# Side-chain chemistry at a minibinder interface with a Streptomyces nucleic acid-binding protein

A surface that mixes charged and nonpolar side chains poses a double problem: a binder must cover the nonpolar groups without stranding charges away from water or a partner. This site on a Streptomyces nucleic acid-binding protein spreads such a mixture across helices and loops. All structures and outcomes here are computed rather than measured, so every effect on binding is a prediction.

Target, possibly one domain of the protein: MAASYDFPQALIDAQDELAQVRAELQALYQKVPWSAEPLDAWETHENAWRKSSRPASPGWDPEDAAEIARLRARELELAKLIVSHAFWSGLAPADVPAARDALKHHHEQPDS

Starting minibinder, 81 residues: GIVDIKKLKKEYRKFFDNNKPTKENFEKLTREFIKKFLKREFGDSLPEPHDPYDEYGRPLEPYKDEKELVFNLVLVVLDQL

The two are predicted to dock like this:
């Protein structure tokens, strides 16, 4: 059974921007070193019963750090906008989880 | 220890469903939930850093203080919404 919802355009736009923000954050996280602060490498002794280590981190480029901070703040604002939208109040409570999932995947339901 | 992300997300889902945060109190209640979770799991200590290659695609780094930790965990729990 295919569920279809008539989402308000503002809600669709917010979800689309949220997905884009998350994609941009993912790309930046894959680009930047594991630690935003410069840190020396550390590891357990080679003879330890289980090796454990962390690589050095040069820290994040300030421009990348600023963009990540901007995107994280925007992600939070979009999440709040979506979660608090009045559309959900018009649905039976049992239907809300399916509607939320449909919104997250609305671009995967082609209308062409 | 380290933060059990699966446990955190599961408990937050129950918290959210039971409390139905409003637009005005959403962020505050979420931060309060996370602070209570951390207090219960780690007491007055901060959790240890996780392995740098987090399977969720978020870098793990040494936490400077509780505020930074709480902010990061807010984003983590909101990811499931």
């Amino acid at each position: 059974m295919a569920a279809s919802y008539d989402f308000p355009q503002a809600l669709i736009d917010a979800q689309d921007e949220l997905a884009q923000v998350r994609a941009e954050l993912q790309a930046l996280y894959q680009k930047v070193p594991w630690s935003a602060e410069p840190l020396d490498a550390w590891e357990t002794h080679e003879n330890a019963w289980r090796k454990s280590s962390r690589p050095a981190s040069p820290g994040w480029d300030p421009e990348d750090a600023a963009e990540i901070a901007r995107l994280r703040a925007r992600e939070l604002e979009l999440a709040k906008l979506i979660v608090s939208h009045a559309f959900w109040s018009g649905l039976a409570p049992a239907d809300v989880p399916a509607a939320r999932d449909a919104l997250k995947h609305h671009h995967e339901q082609p209308d062409s | 220890g380290i933060v059990d992300i699966k446990k955190l997300k599961k408990e937050y889902r129950k918290f959210f469903d039971n409390n139905k945060p409003t637009k005005e109190n959403f962020e505050k209640l979420t931060r309060e939930f996370i602070k209570k979770f951390l207090k219960r799991e780690f007491g007055d200590s901060l959790p240890e850093p996780h392995d740098p290659y987090d399977e969720y695609g978020r870098p793990l780094e040494p936490y400077k203080d509780e505020k930074e930790l709480v902010f990061n965990l807010v984003l983590v729990v909101l990811d499931q919404l």

Each variant is made from, and compared with, the current lead, initially the starting design. Changes always refer to the binder.

## The C-terminus and its surroundings

The first variant combines p.Arg58Leu, p.Asn72Phe and p.Leu81Glu. Binder Arg58 rests on target Tyr29, Asn72 hydrogen-bonds to target Arg72, and Leu81 meets target Val83 while its backbone bonds to target Lys104. The combination is predicted to be neutral. None of the new residues holds a steady contact, but the binder shifts, and its Val74 and Val77 gain nonpolar contacts that may compensate.

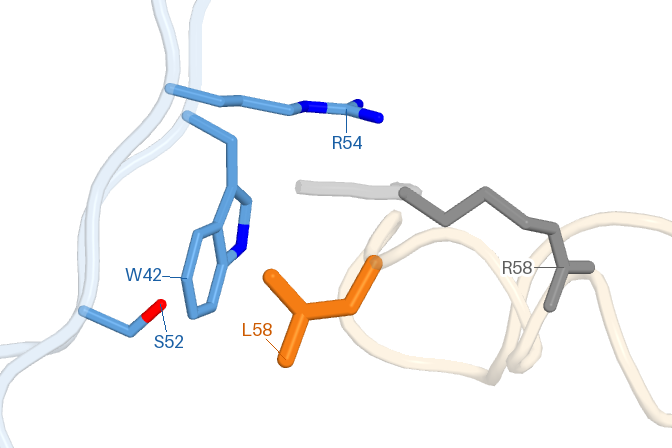
Change p.Arg58Leu (old side chain gray, new orange) with target Trp42, Ser52 and Arg54 (blue), the old binder overlaid on the new pose. The close-ups each come from a single predicted structure, whose polar contacts are dashed; the discussion ignores those that don't recur across predictions.

The change p.Leu81Val shortens the side chain lying against target Val83. The modelled interface holds level. Valine still reaches Val83, which may suffice although the backbone bond to target Lys104 is lost.

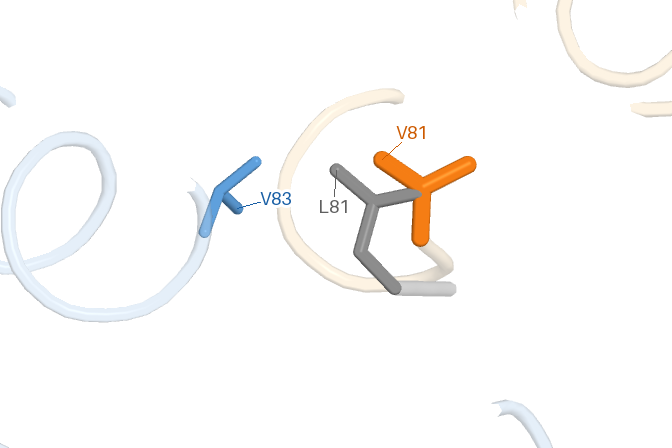
Change p.Leu81Val beside target Val83, the old binder overlaid on the new pose.

In helix 1, p.Phe16Leu replaces a ring that also contacts target Val83. This is predicted to impair binding. The binder can no longer be placed reliably, suggesting that this arrangement depends on the ring.

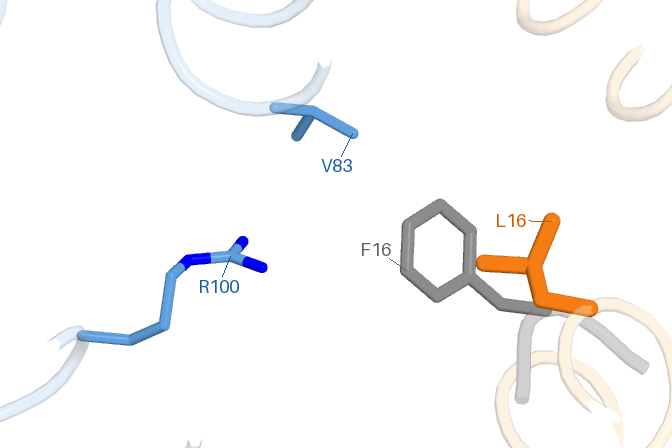
Change p.Phe16Leu with target Val83 and Arg100, overlaid on the earlier pose.

Another variant joins p.Pro62Gly, p.Lys64Arg and p.Phe71Asn. Binder Pro62 sits against target Trp34 and Leu39, Lys64 pairs with target Glu37, and Phe71 lies along target Arg72. Predicted binding is about the same. Arginine preserves the salt bridge, while glycine and asparagine make only glancing contact in a shifted pose. The contacts do not explain why the lost packing costs so little.

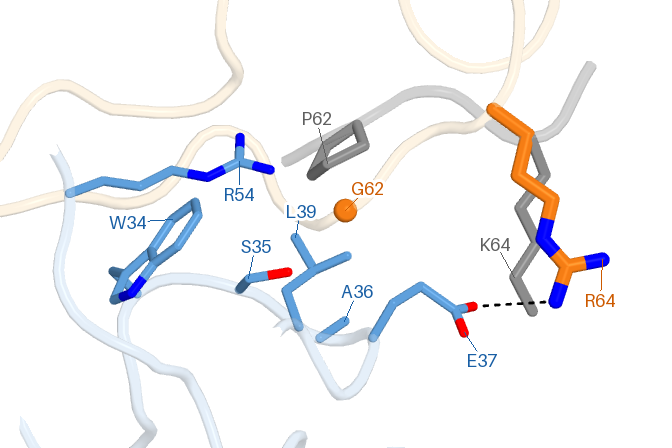
Changes p.Lys64Arg and p.Pro62Gly near target Trp34, Glu37 and Leu39.

On its own, p.Leu81Glu puts a carboxylate where leucine meets target Val83. It is computed to be unfavorable, and no dependable pose emerges. Charge probably suits this nonpolar spot poorly, a cost that the first variant may have escaped by shifting.

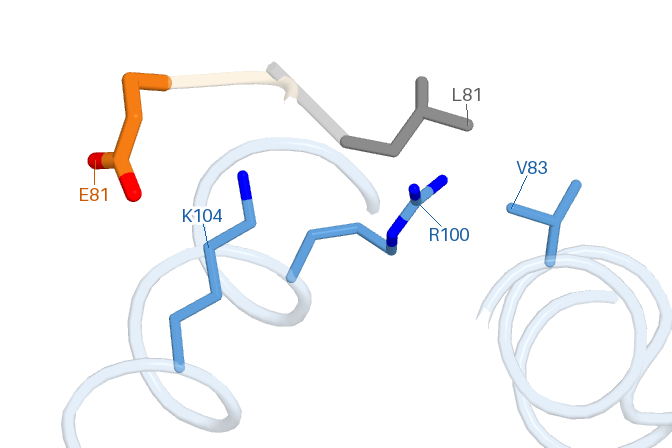
Change p.Leu81Glu with target Val83, Arg100 and Lys104, overlaid on the earlier pose.

## The long loop and its flanking helices

The changes p.Glu27Asp, p.Leu60Val and p.Glu68Gln come together. Binder Glu27 and Glu68 form salt bridges with target Lys80 and Arg72, respectively, and Leu60 grazes target Trp34. The computed effect is neutral. Asp27 keeps its bridge and Val60 remains marginal, while Gln68 loses its partner, so the bridge from position 68 appears dispensable.

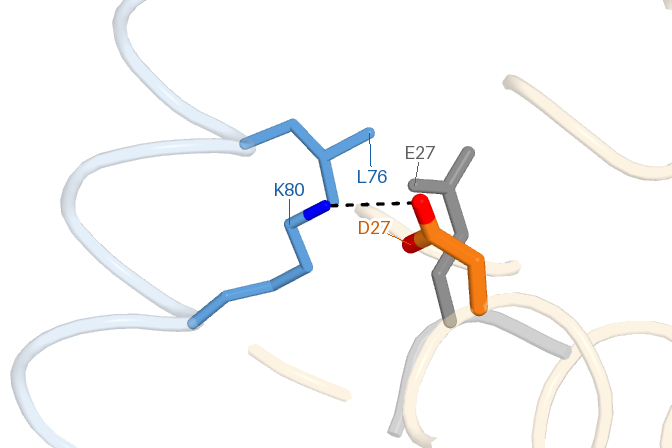
Change p.Glu27Asp with target Leu76 and Lys80.

In the loop, p.Asp51Tyr replaces a residue with no steady target contact. The modelled interface fares about as before. Tyrosine settles against target Arg54, but losses elsewhere, including the salt bridge from binder Glu68, may offset this. The starting design remains the current lead.

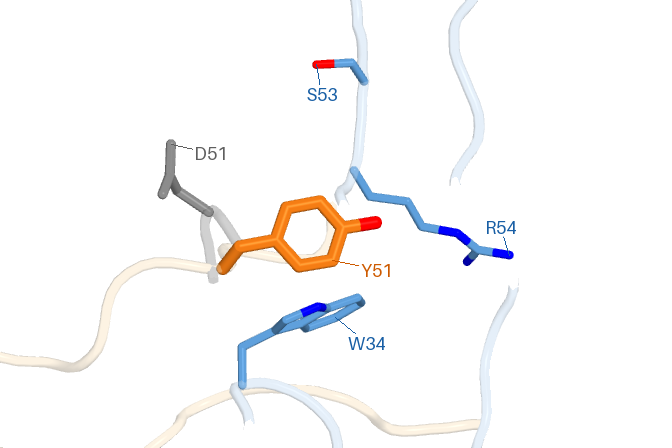
Change p.Asp51Tyr with target Trp34, Ser53 and Arg54.

The next variant combines p.Asp51Tyr, p.Leu75Tyr and p.Leu81Val. Binder Asp51 has no steady partner, Leu75 touches target Arg72, Glu75 and Leu76, and Leu81 contacts target Val83 and Lys104. The modelled interface improves, and all three changes are carried forward in the current lead.

In a shifted pose, binder Tyr51 spans target Trp34, Arg54 and Pro55, Tyr75 lies on target Arg72, and Val81 moves onto target Ala79 while keeping the backbone bond. Helix 1 also gains contacts, its Arg13 pairing with target Asp101 and its Asp17 meeting target Pro97. Flat rings suit arginine and tryptophan surfaces and may support this pose. Since the changes at 51 and 81 were neutral singly, either Tyr75 or the combination could be responsible.

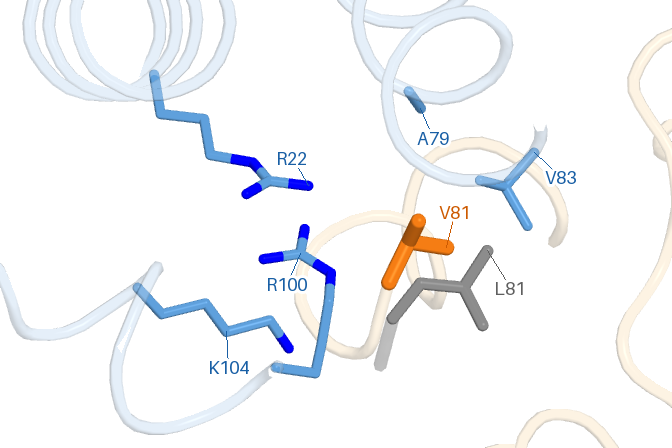
Change p.Leu81Val with target Arg22, Ala79, Val83, Arg100 and Lys104.

## Charged contacts across the interface

A further variant carries p.Glu61Leu, p.Asp79Glu and p.Val81Trp. Binder Glu61 touches target Trp60 and pairs with target Arg72, Val81 rests on target Ala79, and the backbones of Asp79 and Val81 bond to target Lys104. The modelled interface deteriorates sharply. Leu61 keeps the packing but cannot form the bridge, both backbone bonds to Lys104 disappear, and binder Arg13 and Asp17 disengage. Lost charge pairing and a bulky terminal indole are both plausible causes.

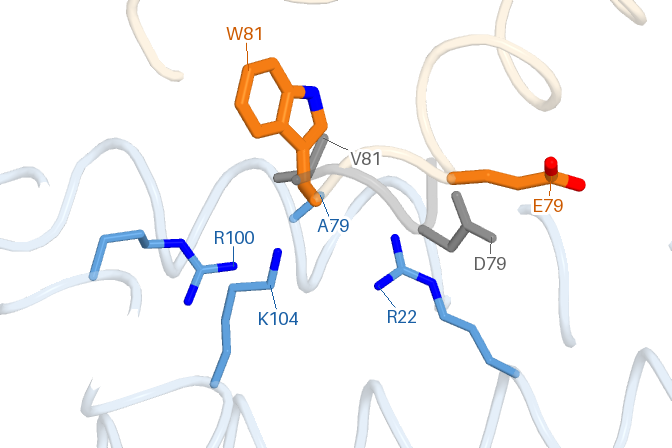
Changes p.Val81Trp and p.Asp79Glu with target Arg22, Ala79, Arg100 and Lys104.

With p.Glu27Arg, a base replaces the acid that lies against target Leu76 and pairs with target Lys80. The change is predicted to be strongly deleterious, leaving no reliable placement. Because aspartate was tolerated here in an earlier combination, negative charge probably matters more than length, and arginine would repel Lys80.

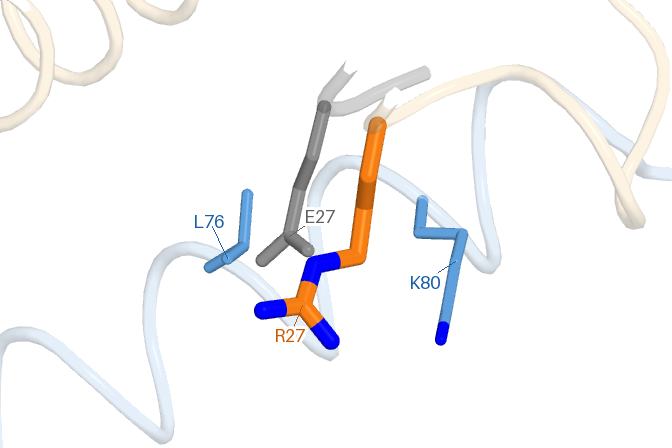
Change p.Glu27Arg with target Leu76 and Lys80.

The changes p.Asp17Lys, p.Glu61Asp and p.Tyr75Glu alter one residue touching target Pro97 and two touching target Arg72. Together they are computed to be highly unfavorable. Without a trustworthy pose, the cause is uncertain: Lys17 may repel target Arg100, Asp61 may fall short of its partner, and position 75 loses its ring.

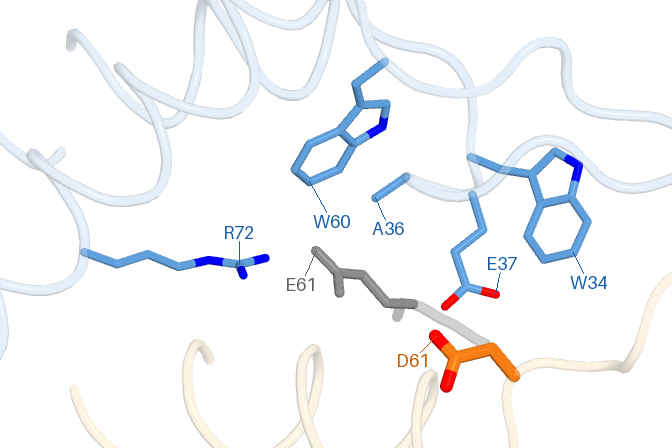
Change p.Glu61Asp with target Trp34, Trp60 and Arg72, overlaid on the earlier pose.

The change p.Arg13His removes an arginine that pairs with target Asp101 but sits near the like charge of target Lys104. It is predicted to impair binding. Histidine finds no steady contact, probably because it is shorter and mostly uncharged, and binder Asp79 loses its backbone bond to Lys104.

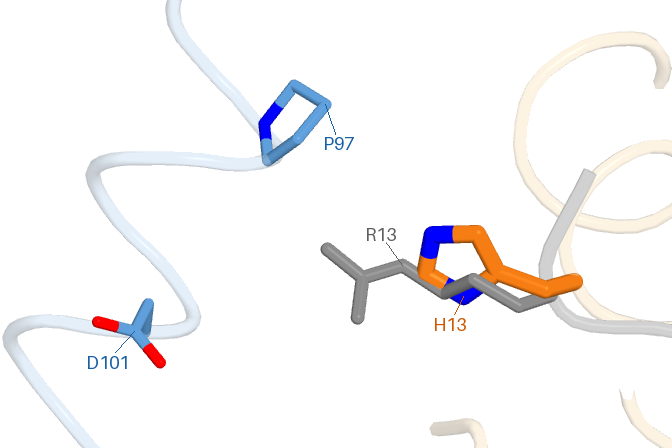
Change p.Arg13His with target Pro97 and Asp101.

Next come p.Gly1Gln, p.Arg58Lys and p.Pro59Glu. Binder Gly1 brushes target Arg50, Arg58 and Pro59 both touch target Tyr29, and Arg58 also pairs with target Glu75. The set is predicted to be neutral and is not retained. Gln1 and Glu59 have no steady partners, but Lys58 may compensate by bonding to the backbone of target Tyr29 and Val32 and lying against target Tyr29 and Trp34.

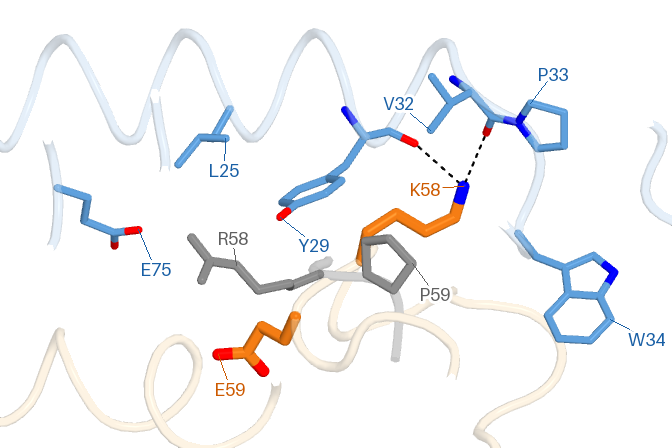
Changes p.Arg58Lys and p.Pro59Glu with target Tyr29, Val32, Trp34 and Glu75.

## The helical face

The change p.Phe16Leu is now made in the current lead, where the ring still contacts target Val83. The modelled interface improves greatly, and this variant becomes the current lead. Leu16 itself only skims target Val83 and Arg100. However, binder Phe26 gains target Ala79, and binder Val81 gains target Ile82 and a backbone bond to target Arg22, while binder residues 80 and 81 release target Lys104. The smaller side chain may let its neighbors settle closer in this pose, whereas the starting pose apparently needed the ring.

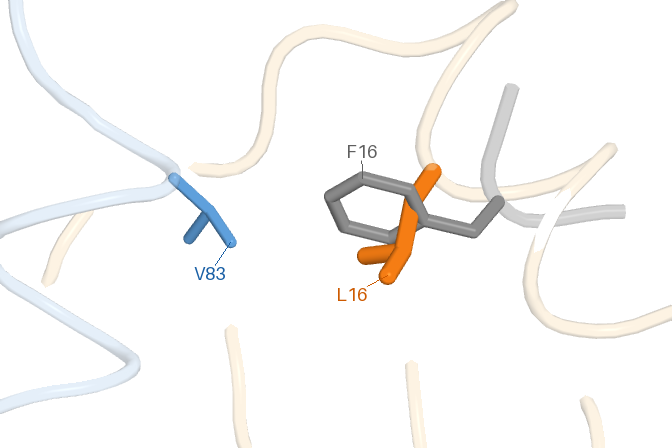
Change p.Phe16Leu beside target Val83.

In this background, p.Arg13His replaces an arginine that pairs with target Asp101 and bonds to the backbone of target Pro97. Predicted binding is essentially unchanged, and arginine stays. Histidine scarcely reaches target Lys104, but binder Arg58 pairs with target Glu75, and binder Pro59 meets target Tyr29 and Trp60. These loop contacts may cushion a loss that was costly before.

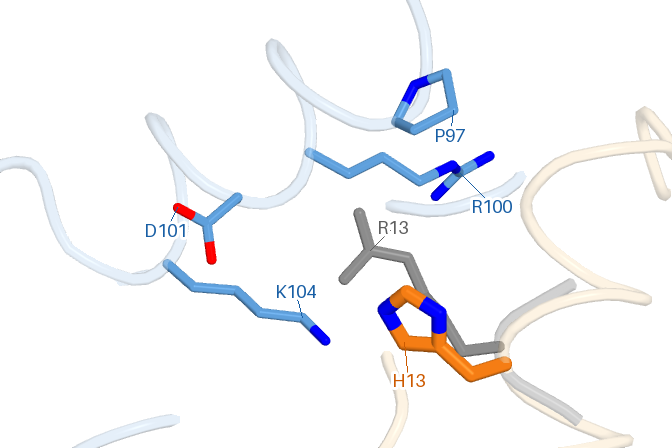
Change p.Arg13His with target Pro97, Arg100, Asp101 and Lys104.

Another variant combines p.Lys23Asp, p.Tyr75His and p.Asp79Met. Binder Lys23 lies against target Lys80 and Leu81, Tyr75 rests on target Arg72, and the Asp79 backbone bonds to target Lys104. The combination is computed to be unfavorable. His75 adds a hydrogen bond to target Arg72 and Met79 reaches target Arg22, but Asp23 makes little contact and binder Val81 loses its bond to Arg22. The losses may outweigh the gains, though no single change can be blamed.

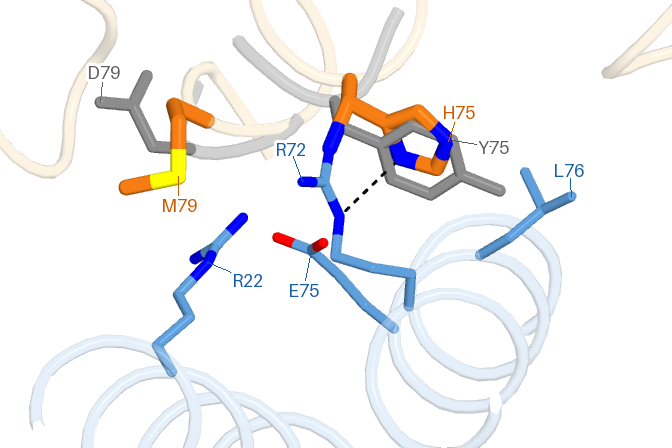
Changes p.Tyr75His and p.Asp79Met with target Arg22, Arg72, Glu75 and Leu76.

## The interface as a whole

The best design carries p.Phe16Leu, p.Asp51Tyr, p.Leu75Tyr and p.Leu81Val. Its interface is confidently modelled and is predicted to be far better than that of the start.

Final sequence: GIVDIKKLKKEYRKFLDNNKPTKENFEKLTREFIKKFLKREFGDSLPEPHYPYDEYGRPLEPYKDEKELVFNLVYVVLDQV

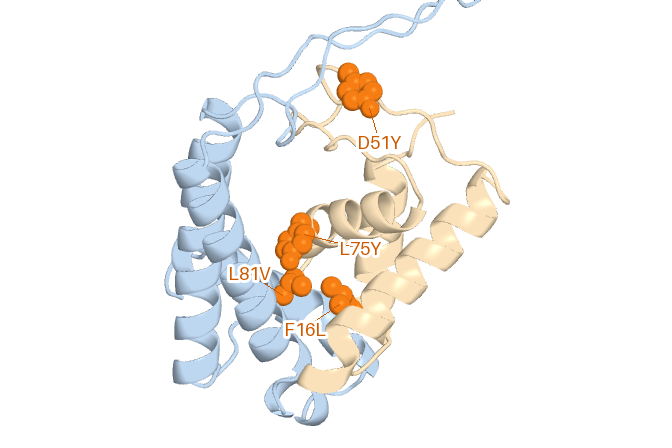
The final complex, with the target pale blue, the binder pale orange and side chains that differ from the start as orange spheres.

The predictions favor a nonpolar center, in which binder Phe26, Leu78 and Val81 together cover target Leu76, Ala79, Ile82 and Val83. Around it, binder acids at 27, 61 and 17 meet target Lys80, Arg72 and Arg100, respectively, with the clearest evidence at 27. Binder Arg13 pairs with target Asp101, although its value depends on the background. Tyrosine at 51, against target Trp34 and Arg54, and at 75, against target Arg72, are favored as a set with Val81. Leucine at 16 is favored with that set present and disfavored in the starting design.

The predictions argue against a positive charge at 27 and against glutamate introduced alone at 81. Less certainly, because the changes came in groups, they disfavor tryptophan at 81 and the replacement of binder Asp17, Lys23, Glu61, Tyr75 or Asp79. Binder positions 58, 59 and 68 appear more tolerant.